# Replacements in a minibinder for a Methylobacterium immunity protein

The target is a contact-dependent growth inhibition system immunity protein from Methylobacterium.

Target sequence: MNADWREFCGWFHQDADILGDSWDKIVAFVVSYRSRENALKIRDFLDDLLAKDLSDQELMDIWLESPADVYLRDKEAYRNFYTMIRDTADRHVQGLLPRSPLPKDV

Starting binder sequence: MKYYFEDEEKMAEYAKKFAKVFEKYGFVYDEKEVVFVKKTPKGTYEVMFLSDGKLARGSPSGDMIFAHNYPKPGEEITDEDVERFIKEVLKL

The predicted pose of the binder on its target:
Amino acid sequence: MNADWREFCGWFHQDADILGDSWDKIVAFVVSYRSRENALKIRDFLDDLLAKDLSDQELMDIWLESPADVYLRDKEAYRNFYTMIRDTADRHVQGLLPRSPLPKDV
Amino acid sequence: MKYYFEDEEKMAEYAKKFAKVFEKYGFVYDEKEVVFVKKTPKGTYEVMFLSDGKLARGSPSGDMIFAHNYPKPGEEITDEDVERFIKEVLKL
């Protein structure tokens, strides 16, 4: 597994909702917190992944094999989820992603 | 770590064993979805058992499923674990 992708997935631990109350807010926090170089690696990984004619099940399995402990409800949702992460990372690469505030406590 | 919603019969067995504890805290059992549901002003809380016997929670919005280490690896869940999960993880 790509090391930058593994680290990204590790942010989605059992208490990740302290970072935001929705997938897009948590993703925006994590991406904006990390460097633009990190965001470039995440974007490139997902661009490569999404270009591989993979099934919904195969896309879900990639997340299940990661360190993440937070899941989407349906396997059909993972393609759009990866696309959203990719687009958020791309905005950060371009300097267009506002930095999210740090949470108070865990 | 792998979490699967693959064995609804096993999940239903666990749900029946702990139904009284969940009902004490105001959860209503949904037999079709095999989850305990509690509606609050913040949203709807869902609690379910994963195929490996661990507890998981749905977010109030319902679109995130958080796996937890209840019970710890190699242990079986107890009524006290369920009660502690409700109070400490869900803060209900």

All structures and binding effects here are computed, and confirming them would take experiments.

## Design 1: K2I + G62Y + A67I

Does K2I + G62Y + A67I weaken the interaction between the starting binder and the target?

Prediction: Yes, it weakens the interaction.

The binder's loop residue Gly62 makes a backbone hydrogen bond to target Arg73, which Tyr62 loses. Ile2 gives up the faint contact between Lys2 and target Leu64. In binder strand 5, Ile67 keeps alanine's backbone hydrogen bond to target Asp69 and adds packing against target Tyr71. Glycine allows backbone shapes that tyrosine resists, so position 62 is a plausible cause, though it is not isolated. The starting binder remains the reference, the best design so far.

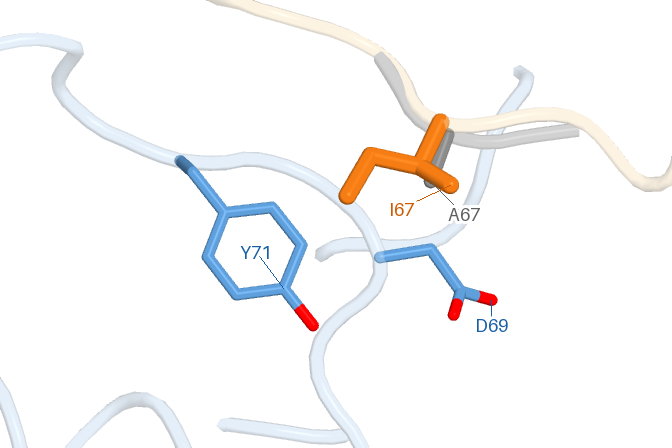
A67I beside target Asp69 and Tyr71, with the old side chain in gray, the new one in orange and target residues in blue. Throughout, dashed lines are the polar contacts of just the one model drawn; some don't hold up in repeat predictions, and the text doesn't count them.

## Design 2: V34G + R57Y + G62P

Does V34G + R57Y + G62P make this a better binder?

Prediction: No, a far worse one.

In the reference, Arg57 of binder strand 4 forms a salt bridge with target Asp17 and a hydrogen bond to the backbone of target Gln14. Tyrosine lacks the charge for that bridge. Proline constrains the loop where Gly62 meets target Arg73, and glycine may loosen strand 2, where Val34 has no lasting target contact. Any of these could contribute, but the variant cannot be placed reliably on the target, so its contacts are unknown. The reference stands.

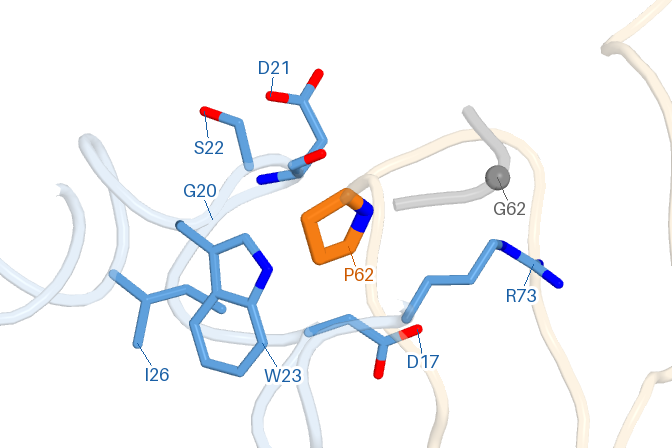
G62P, with the variant laid onto the earlier design's pose, near target residues including Asp21, Ser22, Trp23 and Arg73.

## Design 3: F5L

Does F5L reduce the binder's affinity for the target?

Prediction: No, affinity seems to increase.

Position 5 lies in the binder's N-terminal loop, and neither phenylalanine nor leucine holds a contact with the target here, so contacts do not explain the gain. The smaller, more flexible leucine may let the loop settle more comfortably. F5L is carried forward in the new reference.

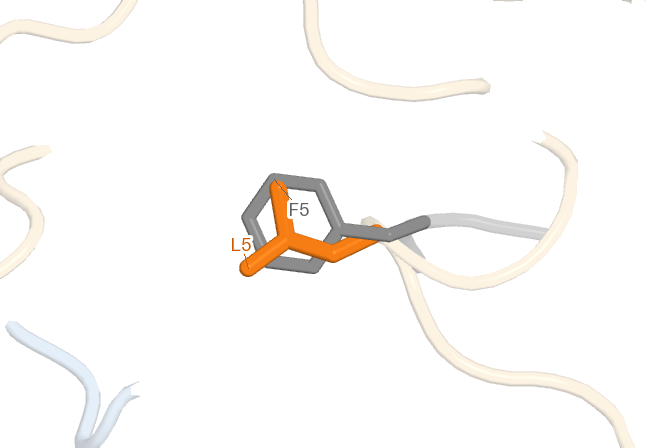
F5L, with no target residue close enough to be drawn.

## Design 4: Y3F + K16E + N69D

Is there any binding benefit from Y3F + K16E + N69D?

Prediction: No benefit, and no evident harm.

In the same binder loop, Tyr3 rests against target Met60 and Leu64, whereas Phe3 only grazes target Arg73. Binder Tyr4 also loses its packing with target Tyr71. Position 16, in binder helix 1, stays clear of the target, and binder loop position 69 brushes target Gln14 as either asparagine or aspartate. These N-terminal contacts may be dispensable, unless the replacements offset one another. The reference is unchanged.

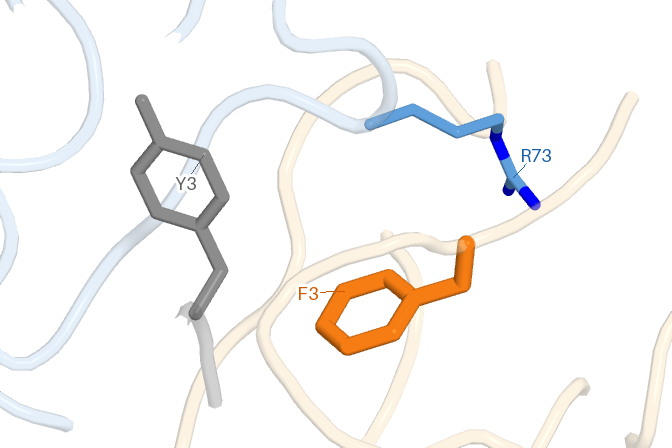
Y3F near target Arg73, with the old binder laid onto the new pose.

## Design 5: R57H

Does R57H compromise recognition of the target?

Prediction: Yes, recognition is severely compromised.

This design isolates binder Arg57, whose long, positively charged side chain pairs with target Asp17 and reaches the backbone of target Gln14. Histidine is shorter and mostly neutral, so it probably cannot do both jobs. No dependable binding arrangement emerges, and Arg57 stays.

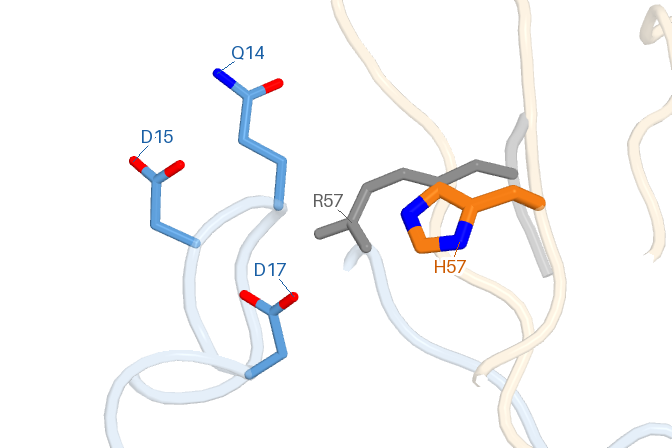
R57H beside target Gln14, Asp15 and Asp17.

## Design 6: V34I + F36L + S51A

Does V34I + F36L + S51A loosen the binder's hold on the target?

Prediction: No, the interaction tightens.

Positions 34 and 36 sit in binder strand 2 and position 51 in a loop. None maintains a target contact before or after replacement, but binder Leu5 now lies against target Tyr71. A shift in the binder's internal packing may present its N-terminal loop more favorably, though no single replacement can be credited. All three enter the reference.

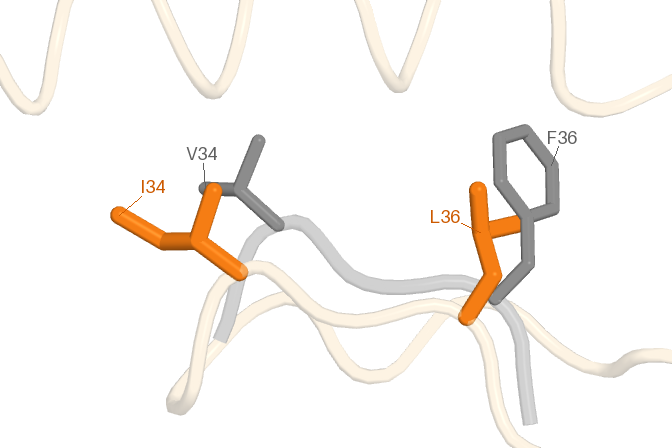
V34I and F36L, with no target residue near enough to be drawn.

## Design 7: D63K

Does D63K improve the binder?

Prediction: No, it makes it much worse.

Binder loop residue 63 hydrogen-bonds through its backbone to target Trp23 as either aspartate or lysine, so that contact does not account for the loss. Trp23 lies at the start of a target helix, an environment that generally favors negative charge. A long, positive side chain may therefore suit it poorly. Asp63 is retained.

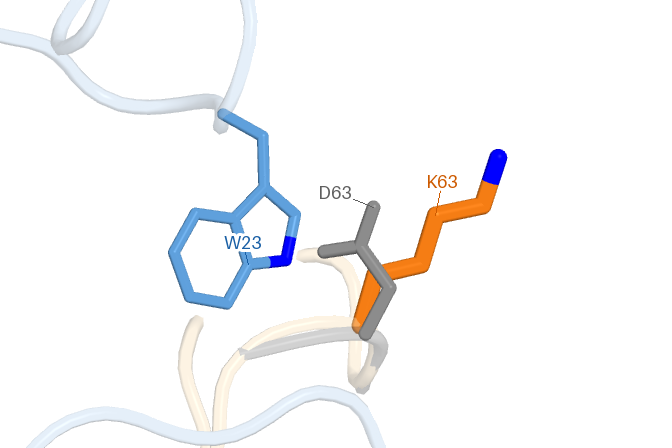
D63K beside target Trp23.

## Design 8: E33V + M48I + F66M

Does E33V + M48I + F66M lower affinity for the target?

Prediction: Yes, affinity seems to fall sharply.

Binder Glu33, in a loop, forms a salt bridge with target Arg73 that valine cannot make. Ile48, in strand 3, loses methionine's slight touch on the same arginine. In strand 5, Met66 meets target Ala16, Asp17 and Val70 just as Phe66 does, but without a flat, rigid ring.

New packing appears between binder Met1 and target Glu65, binder Asp63 and target Trp23, and binder Met64 and target Ile26. It may be outweighed by the missing charge pair, the missing ring or both. The reference stays.

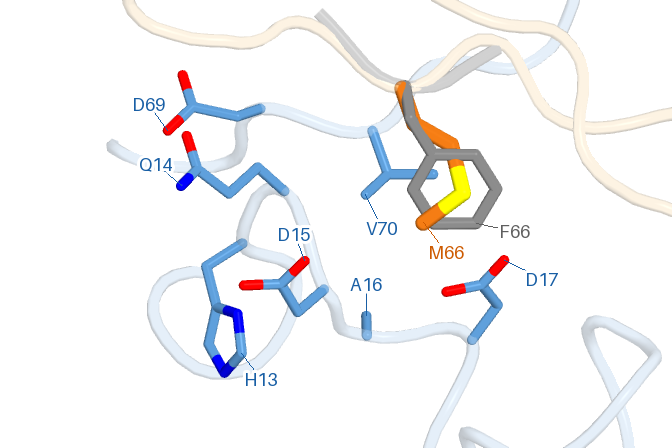
F66M among target residues including Ala16, Asp17 and Val70.

## Design 9: K2L + D63E

Does binding gain anything from K2L + D63E?

Prediction: Nothing. The pair is a liability.

In the current reference, binder Lys2 lies against target Leu64 and hydrogen-bonds to its backbone. Leu2, with no side-chain donor, makes only a glancing contact. Binder Glu63 preserves both the negative charge and the backbone bond to target Trp23, while binder Met64 gains contact with target Val70. The cost could come from the lost lysine bond or from extra length at position 63, which glutamate shares with the lysine of D63K. Neither replacement is kept.

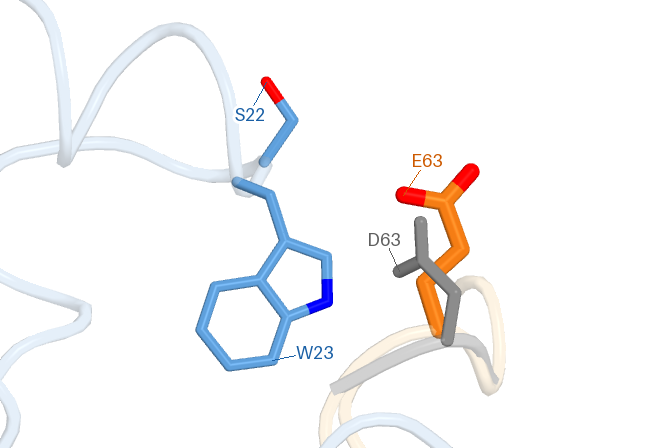
D63E beside target Ser22 and Trp23.

## Design 10: R57T

Does R57T impair recognition of the target?

Prediction: Yes, recognition is badly impaired.

Threonine suits a strand, but it is short and uncharged, and unlikely to replace the links from binder Arg57 to target Asp17 and Gln14. As with histidine, the modelled complex is too uncertain to interpret. Together these results suggest that the site needs arginine's reach and charge, and the reference keeps it.

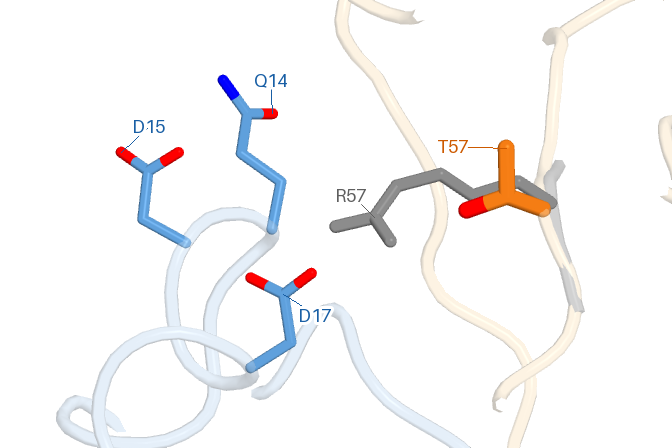
R57T beside target Gln14, Asp15 and Asp17.

## Design 11: Y4W + I65L + H68N

Does Y4W + I65L + H68N weaken the interaction with the target?

Prediction: Yes, it weakens it greatly.

In the reference, Ile65 of binder strand 5 pairs backbone to backbone with target Tyr71 and leans against target Arg73. In the binder's loops, His68 rests on target Gln14 and Tyr4 skims target Tyr71. Leucine favors strands less than the beta-branched isoleucine, asparagine offers less surface than histidine, and tryptophan adds bulk. With no trustworthy placement for the variant, these explanations cannot be separated. The reference is unchanged.

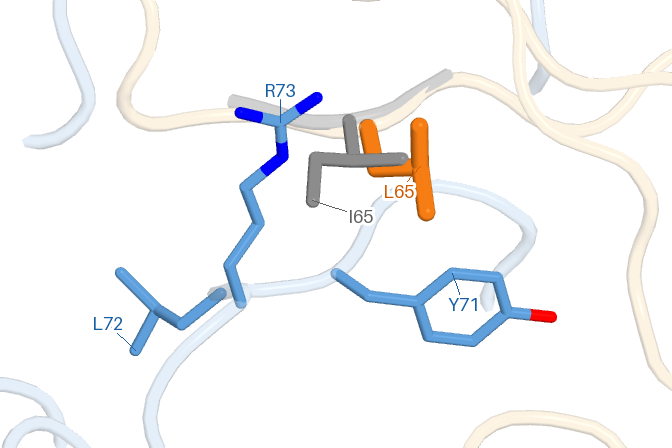
I65L beside target Tyr71, Leu72 and Arg73.

## Design 12: K2N + L5M + F66H

Does K2N + L5M + F66H yield a better binder?

Prediction: No, a much worse one.

Binder Asn2 loses lysine's hydrogen bond to target Leu64 and hardly reaches that residue. Binder Met5 meets target Met60 and Arg73 in place of Tyr71. Binder His66 keeps contact with target Asp17 and Val70, leaves Ala16 and hydrogen-bonds to the Gln14 backbone. Elsewhere, binder Tyr4 gains hydrogen bonds to target Tyr78 and the backbone of target Leu72, and binder Met64 trades target Asp21 for Ile26.

New hydrogen bonds evidently need not improve a design. The smaller, polar ring at position 66 may fill phenylalanine's site poorly, although the N-terminal replacements could also be responsible. None is adopted.

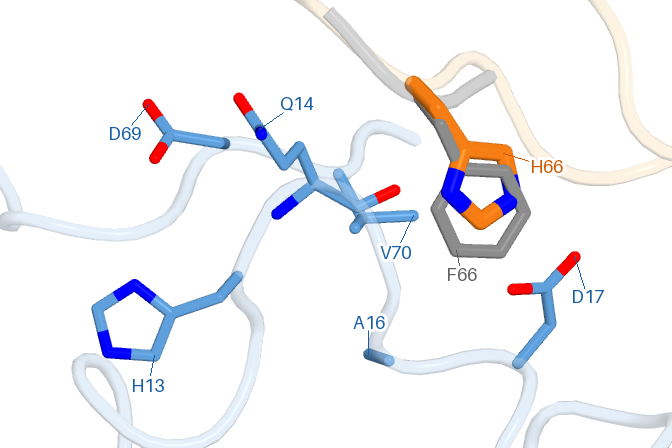
F66H among target residues including Gln14, Asp17 and Val70.

## Design 13: L5F + I34V + L36F

Does L5F + I34V + L36F reduce affinity for the target?

Prediction: Yes, affinity seems to decrease.

This restores the starting binder except for Ala51. Binder Phe5 loses leucine's packing with target Tyr71 and only brushes target Arg73. Binder positions 34 and 36 remain out of contact, and binder Met64 gains contact with target Val70. The result agrees with the earlier predicted advantage of Leu5 and suggests that Ala51 alone cannot sustain the gains. The reference stands.

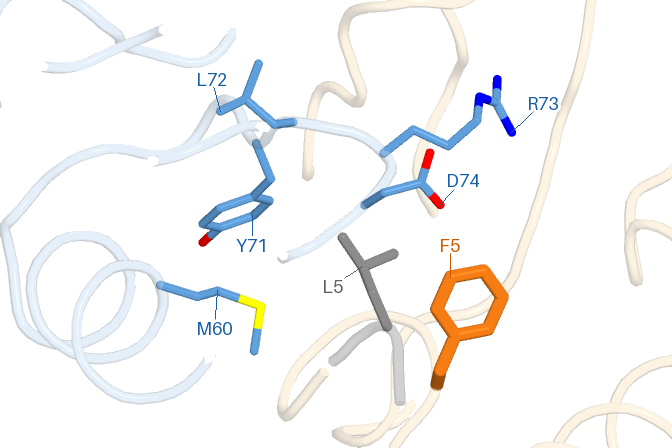
L5F near target residues including Met60, Tyr71 and Arg73.

## Design 14: M64A

Is there any benefit to binding from M64A?

Prediction: None. It is a serious liability.

Binder Met64, in the loop before strand 5, nestles against target Asp21, Ser22 and Trp23. Alanine removes most of that flexible, nonpolar side chain, and the binder no longer has a well-defined position on the target. Since this is the only replacement, Met64 appears to be an anchor that fills the space beside the tryptophan. It stays.

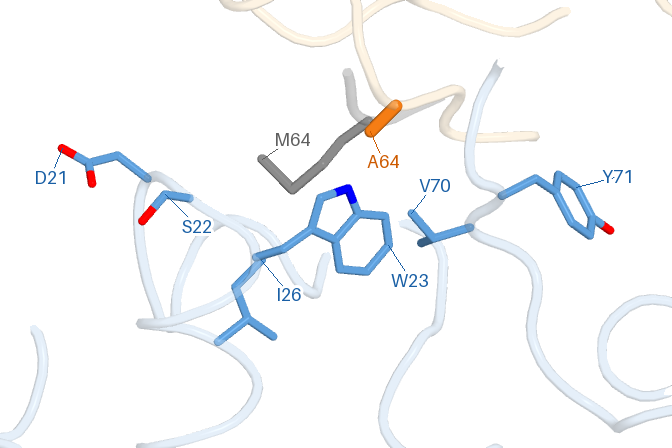
M64A near target residues including Asp21, Ser22 and Trp23.

## Design 15: F66I + N69E

Does F66I + N69E compromise recognition of the target?

Prediction: Yes, recognition suffers.

Binder Ile66 still meets target Asp17 and Val70 but exchanges Ala16 for Gln14. Binder Glu69, like asparagine, only grazes target Gln14. Binder Asp63 gains packing with target Trp23, and binder Met64 with target Ile26 and Val70. The designs carrying methionine, histidine or isoleucine at position 66 all fare worse, which suggests a preference for phenylalanine's broad nonpolar ring, though each includes other replacements. The reference is kept.

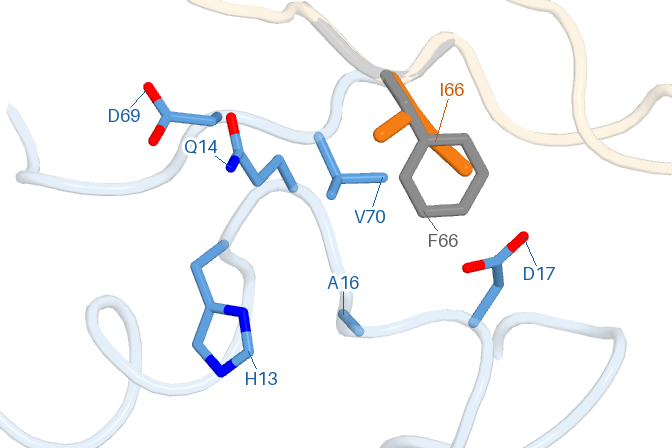
F66I among target residues including Gln14, Asp17 and Val70.

## Design 16: K54R + G58A

Does K54R + G58A weaken the interaction between binder and target?

Prediction: No, the interaction strengthens.

Both positions lie in binder strand 4, and neither holds a target contact in the reference. Arg54 now forms a salt bridge with target Asp69 and a hydrogen bond to target Tyr71, while Ala58 lightly touches target Arg73. Binder Glu6 also gains a salt bridge with target Lys75, and binder Leu50 settles against target Tyr71.

Arginine's forked tip can engage neighboring partners more readily than lysine's amine, and alanine may stiffen the strand. Either or both could underlie the gain, and both are carried forward.

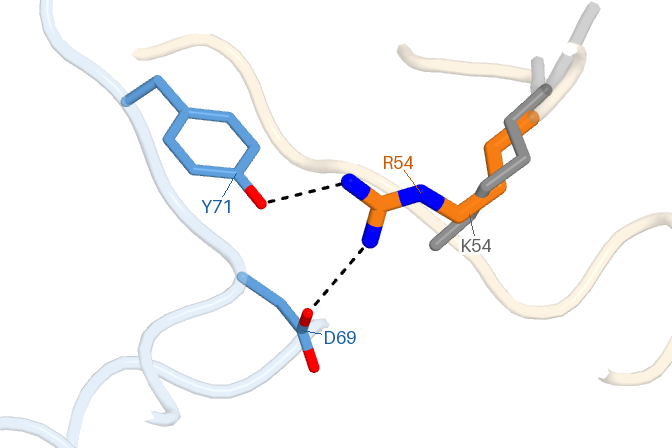
K54R beside target Asp69 and Tyr71.

## The resulting binder

Design 16 is the best overall, carrying F5L + V34I + F36L + S51A + K54R + G58A. It is predicted to bind far better than the starting binder, and its interface is modelled with confidence.

Final binder sequence: MKYYLEDEEKMAEYAKKFAKVFEKYGFVYDEKEIVLVKKTPKGTYEVMFLADGRLARASPSGDMIFAHNYPKPGEEITDEDVERFIKEVLKL

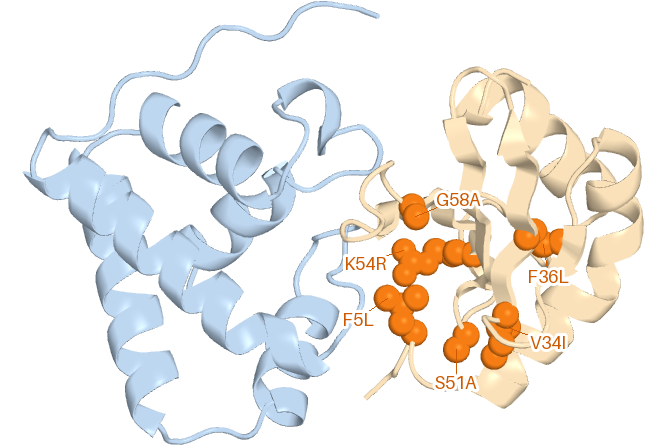
The whole final complex, with the target in pale blue, the binder in pale orange and side chains that differ from the start as orange spheres.

## What this target wants from a binder

The predictions favor a binder strand, here Ile65 to Ala67, that pairs with the target backbone at Tyr71 and Asp69. Around it, the clearest side-chain preferences are a long, positive arginine at binder position 57 for target Asp17 and Gln14, a sizeable nonpolar methionine at 64 beside target Trp23, and a short, acidic aspartate at 63. Leucine is also preferred to phenylalanine at binder position 5.

Designs with several replacements give less direct support for the binder's flexible Gly62, beta-branched Ile65, aromatic Phe66 over target Val70, and His68 against target Gln14. The best model also matches charges, pairing binder Arg54, Glu46 and Glu6 with target Asp69, Arg73 and Lys75, respectively, and sets binder Tyr4 and Leu50 against target Tyr71.

The predictions argue against shortening or neutralizing binder Arg57, trimming Met64 or putting a positive charge at position 63. More tentatively, they discourage bulky or rigid residues at 62 and giving up phenylalanine at 66, even when new contacts appear elsewhere.